The target is a maltose acetyltransferase domain-containing protein from Bacillaceae.

Target sequence: MKDKLKIHYKRGTEELKRDNIRAHRLNQEFNNTDVEEFERKEEIIRTLFGSVGDHPSLEHNFHCDLGYNIHVGDNFYAGYNCTILDMTEVIIGDNYLYENGDKLAEKLALLDD

Starting nanobody, numbered sequentially along the chain: EVQLVESGGGLVQPGGSLRLSCAASGFTFRRAGMSWVRQAPGKGLEWIGRILADGVTAWNPSLESLVTISRDNSKNTLYLQMNSLRAEDTATYYCAREFVIIDSSGETDVLPVWGQGTTVTVSS

The two are predicted to dock like this:
Amino acid sequence: MKDKLKIHYKRGTEELKRDNIRAHRLNQEFNNTDVEEFERKEEIIRTLFGSVGDHPSLEHNFHCDLGYNIHVGDNFYAGYNCTILDMTEVIIGDNYLYENGDKLAEKLALLDD
Amino acid sequence: EVQLVESGGGLVQPGGSLRLSCAASGFTFRRAGMSWVRQAPGKGLEWIGRILADGVTAWNPSLESLVTISRDNSKNTLYLQMNSLRAEDTATYYCAREFVIIDSSGETDVLPVWGQGTTVTVSS
């Protein structure tokens, strides 16, 4: 069966809470930029993400849990309202084009044998 | 260098309980998602469950209520508590780091780094 797995939830430590607040603050900062502030938007992305290739581009409004678990290659594009739930490491290759509305890394993995 | 070392396996009677440990080094454990996987003799791999950096867990539904996954970030250690063990739970148990790879073909959860495994035998 490939249905959603059962989840038991327990919040993390003080350090993780601090990391989460850091990421949310950077999300707010990014989402409050003017649409033509291309250099400032890129600066925030490179501060937030764990690694970033050349020519990143994200539309408003972007959200993530931690930031540092997100690794993107060259020419990463994310359209409006991208959310990356990065409580685990998320690796995105070169030339990725994210379309609007979907959440990334939300789904639980089911290992096929 | 990344290392994962499982321990705590051994012989246990049916109906018994066992706690496995996975000692992690070479990466920032508190930031990582982690999984447990097992392989019964002569069988394929079976995913047991995972725990995310924030402590959120998920399990294989066929194993529900028999397992509890936890982590101690101060000791860089992942745990698997197994209860009410049966002969079919005999297997080698592995811990692994979990990544999500996203590309043009979609999202794939992968387990690129594994431990050596610890063997659990459930027998009278």

All structures and outcomes here are computed, and none has been confirmed by experiment.

## Round 1: Position 98

Is p.Glu98Arg, in the binder's CDR3, enhancing, neutral or detrimental for affinity?

Neutral, by prediction, so the starting design remains the template for further swaps. Both residues make a backbone hydrogen bond to target Thr88, although the pose shifts and binder Gly33 loses its own bond to Thr88. Neither charge seems preferred here.

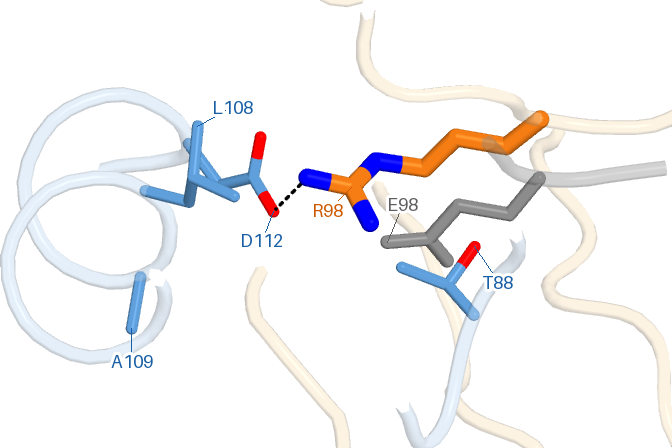
p.Glu98Arg, with the old side chain gray, the new one orange, and target Thr88, Leu108, Ala109 and Asp112 blue. These views use one predicted model apiece and draw its polar contacts as dashes; some don't hold up in repeat predictions, and the text doesn't count them.

## Round 2: Positions 31, 102 and 103

What is the call on p.Arg31Ile, p.Ile102Tyr and p.Asp103Met together: keep, cut or indifferent?

Cut; predicted binding worsens. In the template, CDR1 Arg31 lies against target Tyr68. In CDR3, Ile102 nestles among target Val90, Ile92, Tyr96 and Leu104, while Asp103 only grazes that tyrosine. A ring at 102 may crowd this hydrophobic patch, but the variant cannot be placed reliably and no single swap can be blamed.

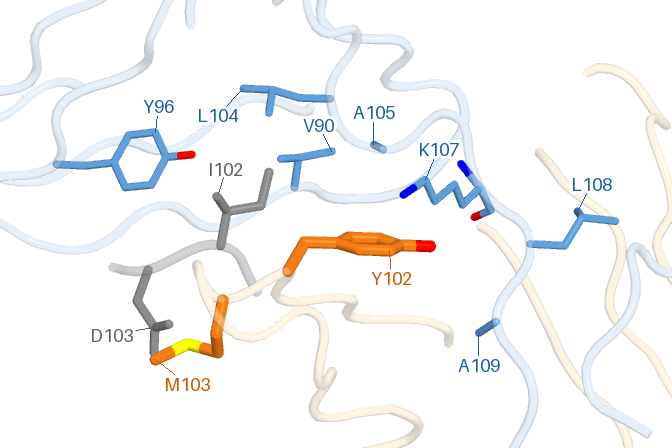
p.Ile102Tyr and p.Asp103Met, overlaid on the template's pose, near target Val90, Tyr96 and Leu104.

## Round 3: Positions 56 and 59

Where does the CDR2 pair p.Val56Ile and p.Trp59Tyr belong: stronger binder, weaker binder or no change?

No change is predicted, and the template stays. Its Val56 meets target Tyr9, and its Trp59 lies along target Lys6, Ile7 and His8. Keeping one side chain aliphatic and the other aromatic may suffice, though the new contacts are uncertain.

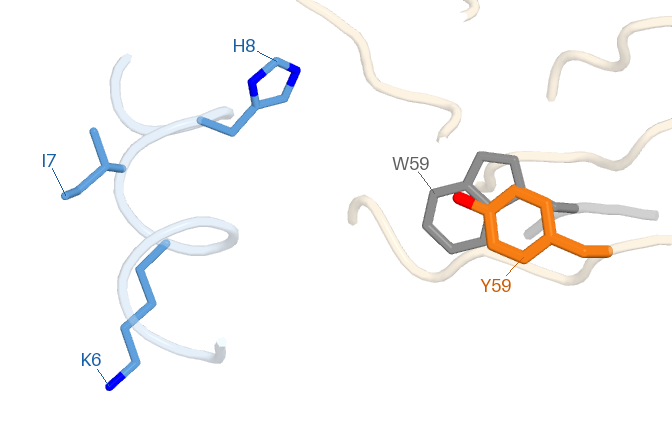
p.Trp59Tyr beside target Lys6, Ile7 and His8.

## Round 4: Positions 59, 100 and 109

Would p.Trp59Tyr, p.Val100Ala and p.Asp109Tyr likely compromise the binder's hold?

Yes, the predicted hold loosens, and the swaps are dropped. Template Val100 pairs its backbone with target Glu89 and Ile91 and touches Ala105, while binder Asp109 skims target Lys107 and Leu108. The variant has no dependable pose. Since Tyr59 is tolerated in round 3, suspicion falls on the smaller residue at 100 or the larger one at 109.

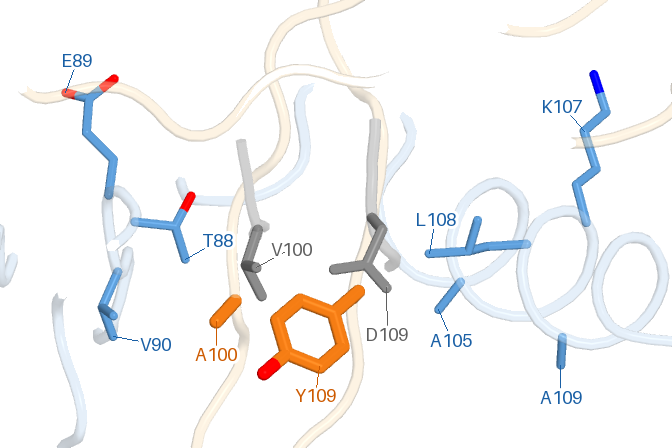
p.Val100Ala and p.Asp109Tyr with target Glu89, Ala105, Lys107 and Leu108.

## Round 5: Positions 33, 101 and 107

Are p.Gly33Glu, p.Ile101Val and p.Glu107Asp jointly enhancing, neutral or detrimental?

Detrimental to modelled affinity, so the template stands. Its Gly33 makes a backbone hydrogen bond to target Thr88, its Ile101 brushes target Ile91, and its Glu107 reaches target Leu104 and the Ala105 backbone. A side chain at 33 might not fit, or aspartate might fall short, but the new pose is too uncertain to tell.

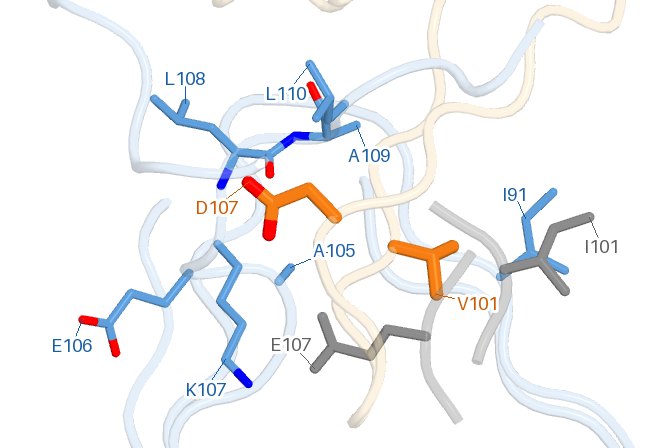
p.Glu107Asp and p.Ile101Val, overlaid on the template's pose, near target Ile91, Ala105 and Glu106.

## Round 6: Positions 56 and 99

Keep, cut or indifferent: which fits p.Val56Tyr with p.Phe99Tyr?

Indifferent; computed binding is flat, and neither swap is retained. Binder Tyr56 reaches target Ile7 as well as Tyr9, while binder Arg50 loses touch with target Leu108. At binder position 99, either ring rests on target Glu89 and Ile91, suggesting that the hydroxyl adds little.

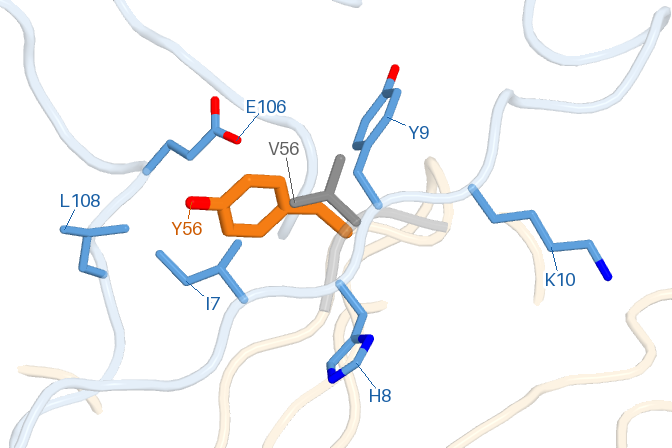
p.Val56Tyr near target Ile7, His8 and Tyr9.

## Round 7: Positions 56 and 102

Do p.Val56Ser and p.Ile102Val give a stronger binder, a weaker binder or no change?

No change is expected, so the template is unaltered. Binder Ser56 gives up the contact with target Tyr9. Binder Val102 keeps the backbone bond to target Ile91 and the packing against Ile92 and Tyr96, but no longer reaches Val90 or Leu104. The patch apparently accepts a smaller branched side chain.

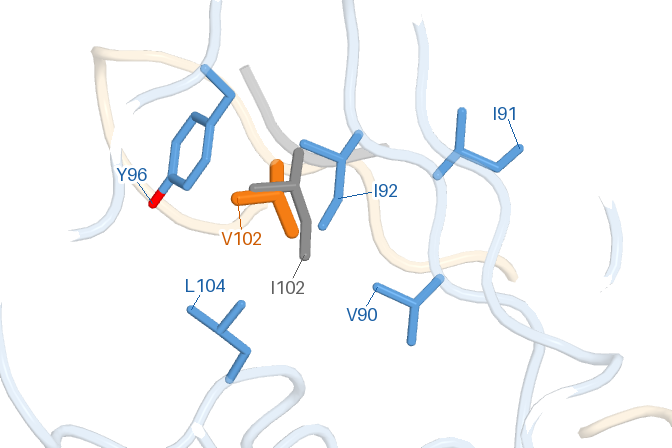
p.Ile102Val among target Val90, Ile91, Ile92, Tyr96 and Leu104.

## Round 8: Position 98

Is p.Glu98Leu likely to compromise the hold on the target?

Unlikely; the hold is predicted to tighten, and this variant becomes the template. The backbone bond to target Thr88 persists, the pose shifts, and binder Trp59 stops packing against target Lys6. These contacts do not explain the gain. Since glutamate and arginine fare alike, a nonpolar side chain may simply suit the neighborhood of target Thr88 and Leu108 better than either charge.

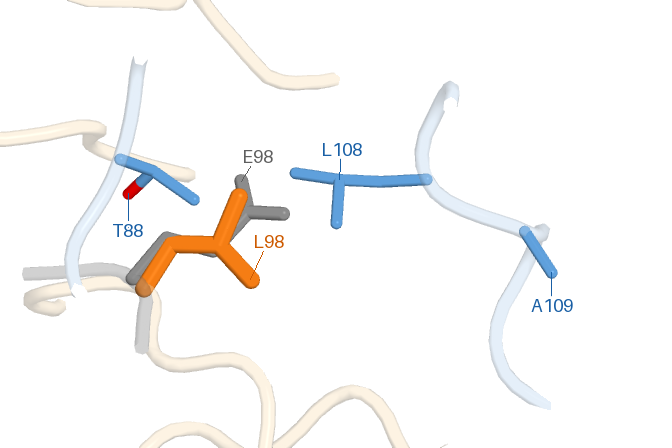
p.Glu98Leu beside target Thr88, Leu108 and Ala109.

## Round 9: Position 31

How does p.Arg31Trp classify: enhancing, neutral or detrimental?

Detrimental to predicted affinity, so Arg31 stays. The arginine leans on target Tyr68 and makes a backbone hydrogen bond to Asn69, whereas the tryptophan variant has no trustworthy pose. This lone swap suggests that a long, flexible, positive side chain fits better here than a rigid ring system.

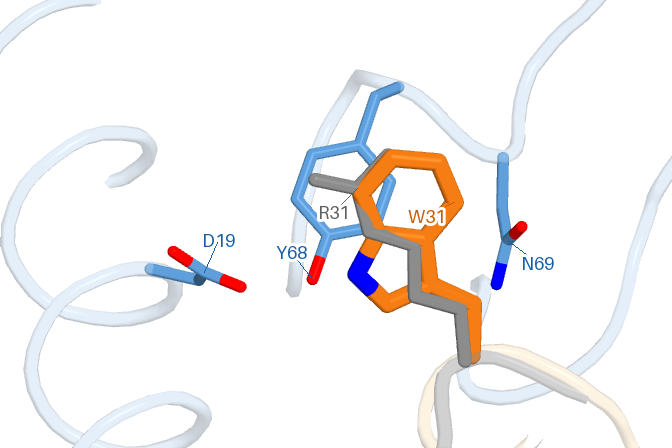
p.Arg31Trp with target Asp19, Tyr68 and Asn69.

## Round 10: Positions 31 and 99

What is the verdict on p.Arg31Asn plus p.Phe99Pro: keep, cut or indifferent?

Cut; modelled binding worsens sharply. The swaps remove the arginine that meets target Tyr68 and the ring that covers target Glu89 and Ile91. Proline could also distort the backbone pairing of neighboring binder Val100. Without a reliable pose, each swap's share is unknown.

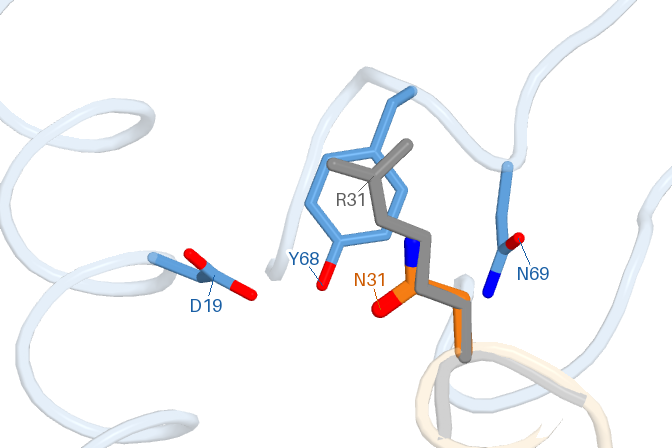
p.Arg31Asn, overlaid on the template's pose, near target Asp19, Tyr68 and Asn69.

## Round 11: Positions 31, 33 and 111

Which bin takes p.Arg31Leu, p.Gly33Val and p.Leu111Met: stronger binder, weaker binder or no change?

A much weaker binder is predicted, and the template is kept. The original residues contact target Tyr68, Thr88 and the target's own Leu111, respectively; their replacements cannot be located with confidence. Losing arginine and adding a branched side chain near target Thr88 are both plausible costs.

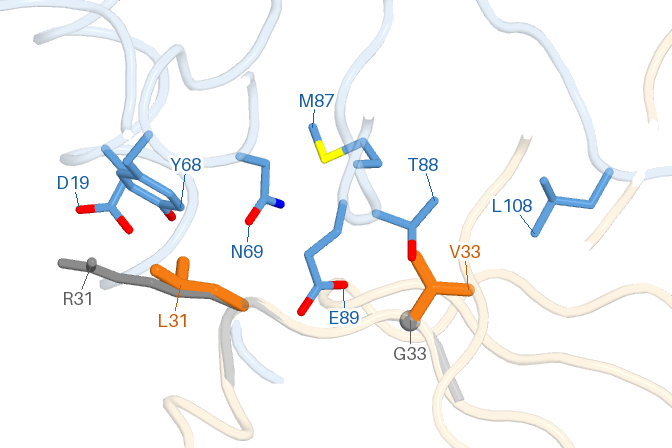
p.Arg31Leu and p.Gly33Val, overlaid on the template's pose, near target Tyr68, Asn69 and Thr88.

## Round 12: Positions 30 and 50

Would p.Arg30Tyr with p.Arg50Asn likely loosen the binder's grip?

Unlikely; the computed grip tightens greatly, and both swaps enter the template. In CDR1, Arg30 forms salt bridges with target Glu15 and Asp19. Tyr30 instead lies against Glu15 and Leu16 of that helix and hydrogen-bonds to Asp19. The pose shifts, and binder Arg31 gains a salt bridge to target Asp19.

In CDR2, Asn50 only grazes target Leu108, against which Arg50 packs. A ring covering the helix is an appealing explanation, but the two swaps arrive together.

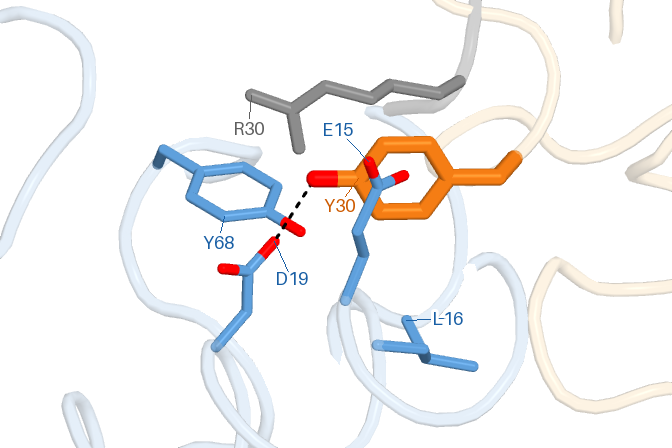
p.Arg30Tyr with target Glu15, Leu16, Asp19 and Tyr68.

## Round 13: Position 104

Is the effect of p.Ser104Tyr enhancing, neutral or detrimental?

Neutral in the prediction, so the template keeps Ser104. This CDR3 serine scarcely reaches target Tyr96. In a shifted pose, tyrosine rests on target Asn95 and Tyr96 and hydrogen-bonds to the backbone of Asn95 and Leu97. Why the added contacts bring no benefit is unclear.

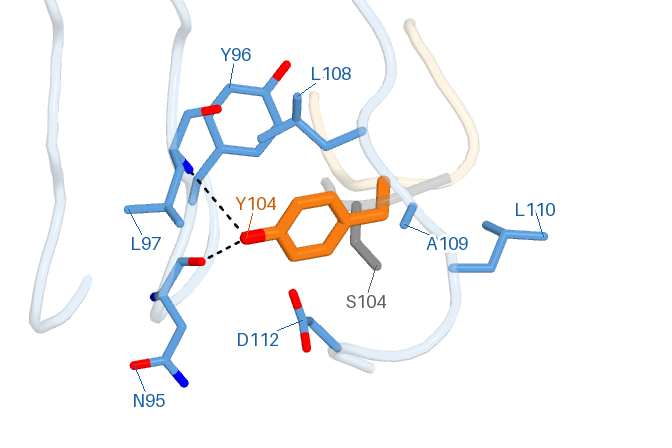
p.Ser104Tyr beside target Asn95, Tyr96 and Leu97.

## Round 14: Position 30

What call does p.Tyr30His get: keep, cut or indifferent?

Cut; predicted binding falls steeply. Histidine makes only glancing contact with target Glu15, Leu16 and Asp19, losing tyrosine's packing and hydrogen bond. This single swap shows that position 30 matters in this template, probably because tyrosine supplies both a broad ring and a hydroxyl that reaches target Asp19.

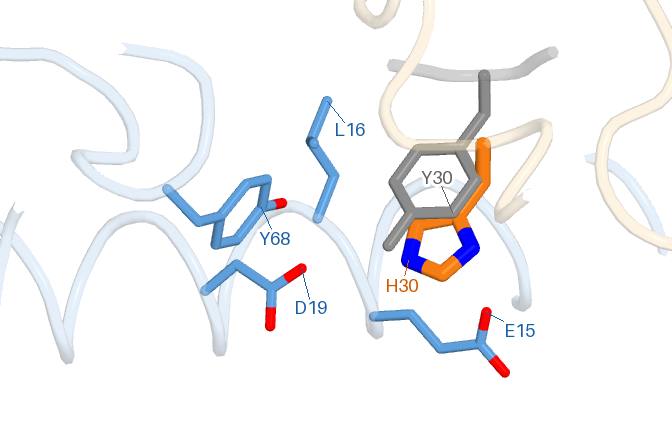
p.Tyr30His with target Glu15, Leu16, Asp19 and Tyr68.

## Round 15: Positions 33 and 98

Stronger binder, weaker binder or no change: where do p.Gly33Met and p.Leu98Asn fall?

Much weaker, as modelled, and neither is carried forward. Binder Met33 presses against target Thr88 and Lys107 but lacks glycine's backbone bond to Thr88. Binder Asn98 loses both leucine's bond and its packing at that same threonine. As the pose shifts, binder Val100 gains contact with target Thr88, but binder Leu52 and Ile101 slip off target Thr88 and Ile91. Bulk at 33, polarity at 98 or both may unsettle this region.

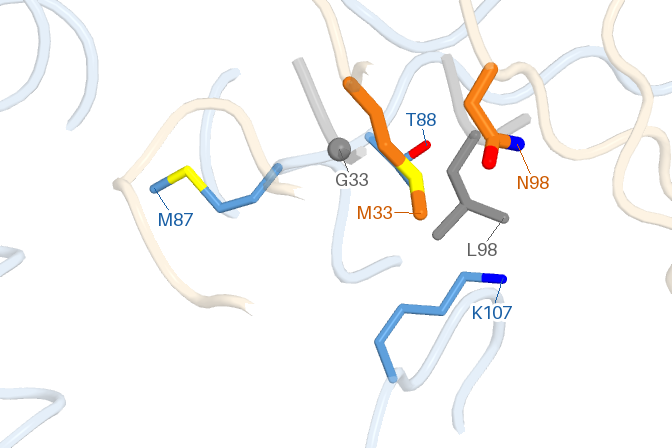
p.Gly33Met and p.Leu98Asn around target Met87, Thr88 and Lys107.

## Round 16: Positions 50, 56 and 97

Are p.Asn50Gly, p.Val56Asp and p.Arg97Gln likely to compromise the hold?

Unlikely; a tighter hold is predicted, and all three join the template. None of the new residues contacts the target steadily. Of the old ones, Asn50 skims target Leu108 and Ala109, Val56 has no lasting contact, and Arg97 forms a salt bridge with target Glu89.

In the shifted pose, binder Arg31 also loses its bridge to target Asp19, while binder Leu98 settles against target Leu108. That hydrophobic contact may outweigh the lost charge pairs, but no one swap can take the credit.

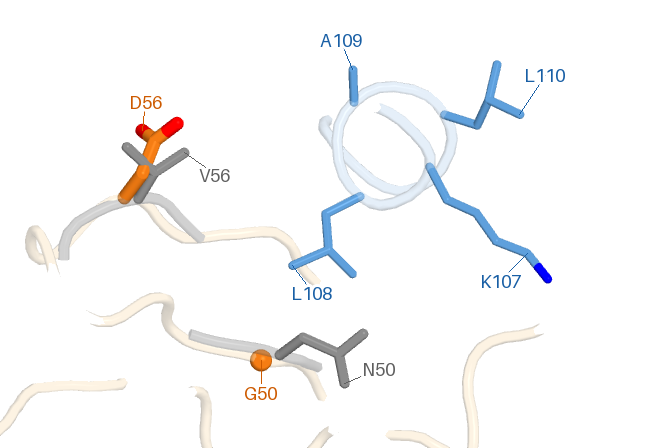
p.Val56Asp and p.Asn50Gly near target Lys107, Leu108, Ala109 and Leu110.

## What this target wants

The best design overall comes from round 16. It differs from the start by p.Arg30Tyr, p.Arg50Gly, p.Val56Asp, p.Arg97Gln and p.Glu98Leu, and is predicted to bind far better, with a confidently modelled interface.

Its sequence: EVQLVESGGGLVQPGGSLRLSCAASGFTFYRAGMSWVRQAPGKGLEWIGGILADGDTAWNPSLESLVTISRDNSKNTLYLQMNSLRAEDTATYYCAQLFVIIDSSGETDVLPVWGQGTTVTVSS

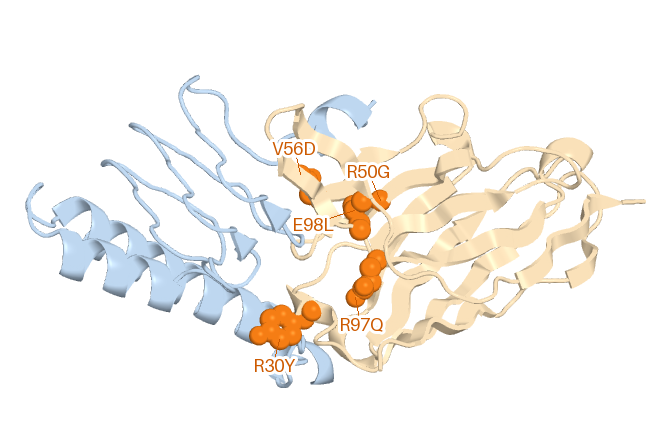
The whole final complex, with the target pale blue, the binder pale orange and side chains that differ from the start as orange spheres.

In CDR1, the predictions favor tyrosine at 30 against the target helix bearing Glu15, Leu16 and Asp19, arginine at 31 on target Tyr68, and glycine at 33 beside target Thr88. In CDR2, Leu52, Ala53 and Asp54 cover target Met87, though no round tests them.

In CDR3, they favor nonpolar side chains around a backbone paired with the target's Glu89 to Gly93 stretch. That means leucine at 98 by target Leu108, an aromatic ring at 99, valine at 100, and isoleucine or valine at 102 against target Ile92 and Tyr96. Binder position 56 appears permissive, and the arginines at 50 and 97 dispensable.

The predictions argue directly against histidine at 30 and tryptophan at 31. On the less certain evidence of combined swaps, they also discourage adding a side chain at 33, or placing asparagine at 98, proline at 99 or tyrosine at 102.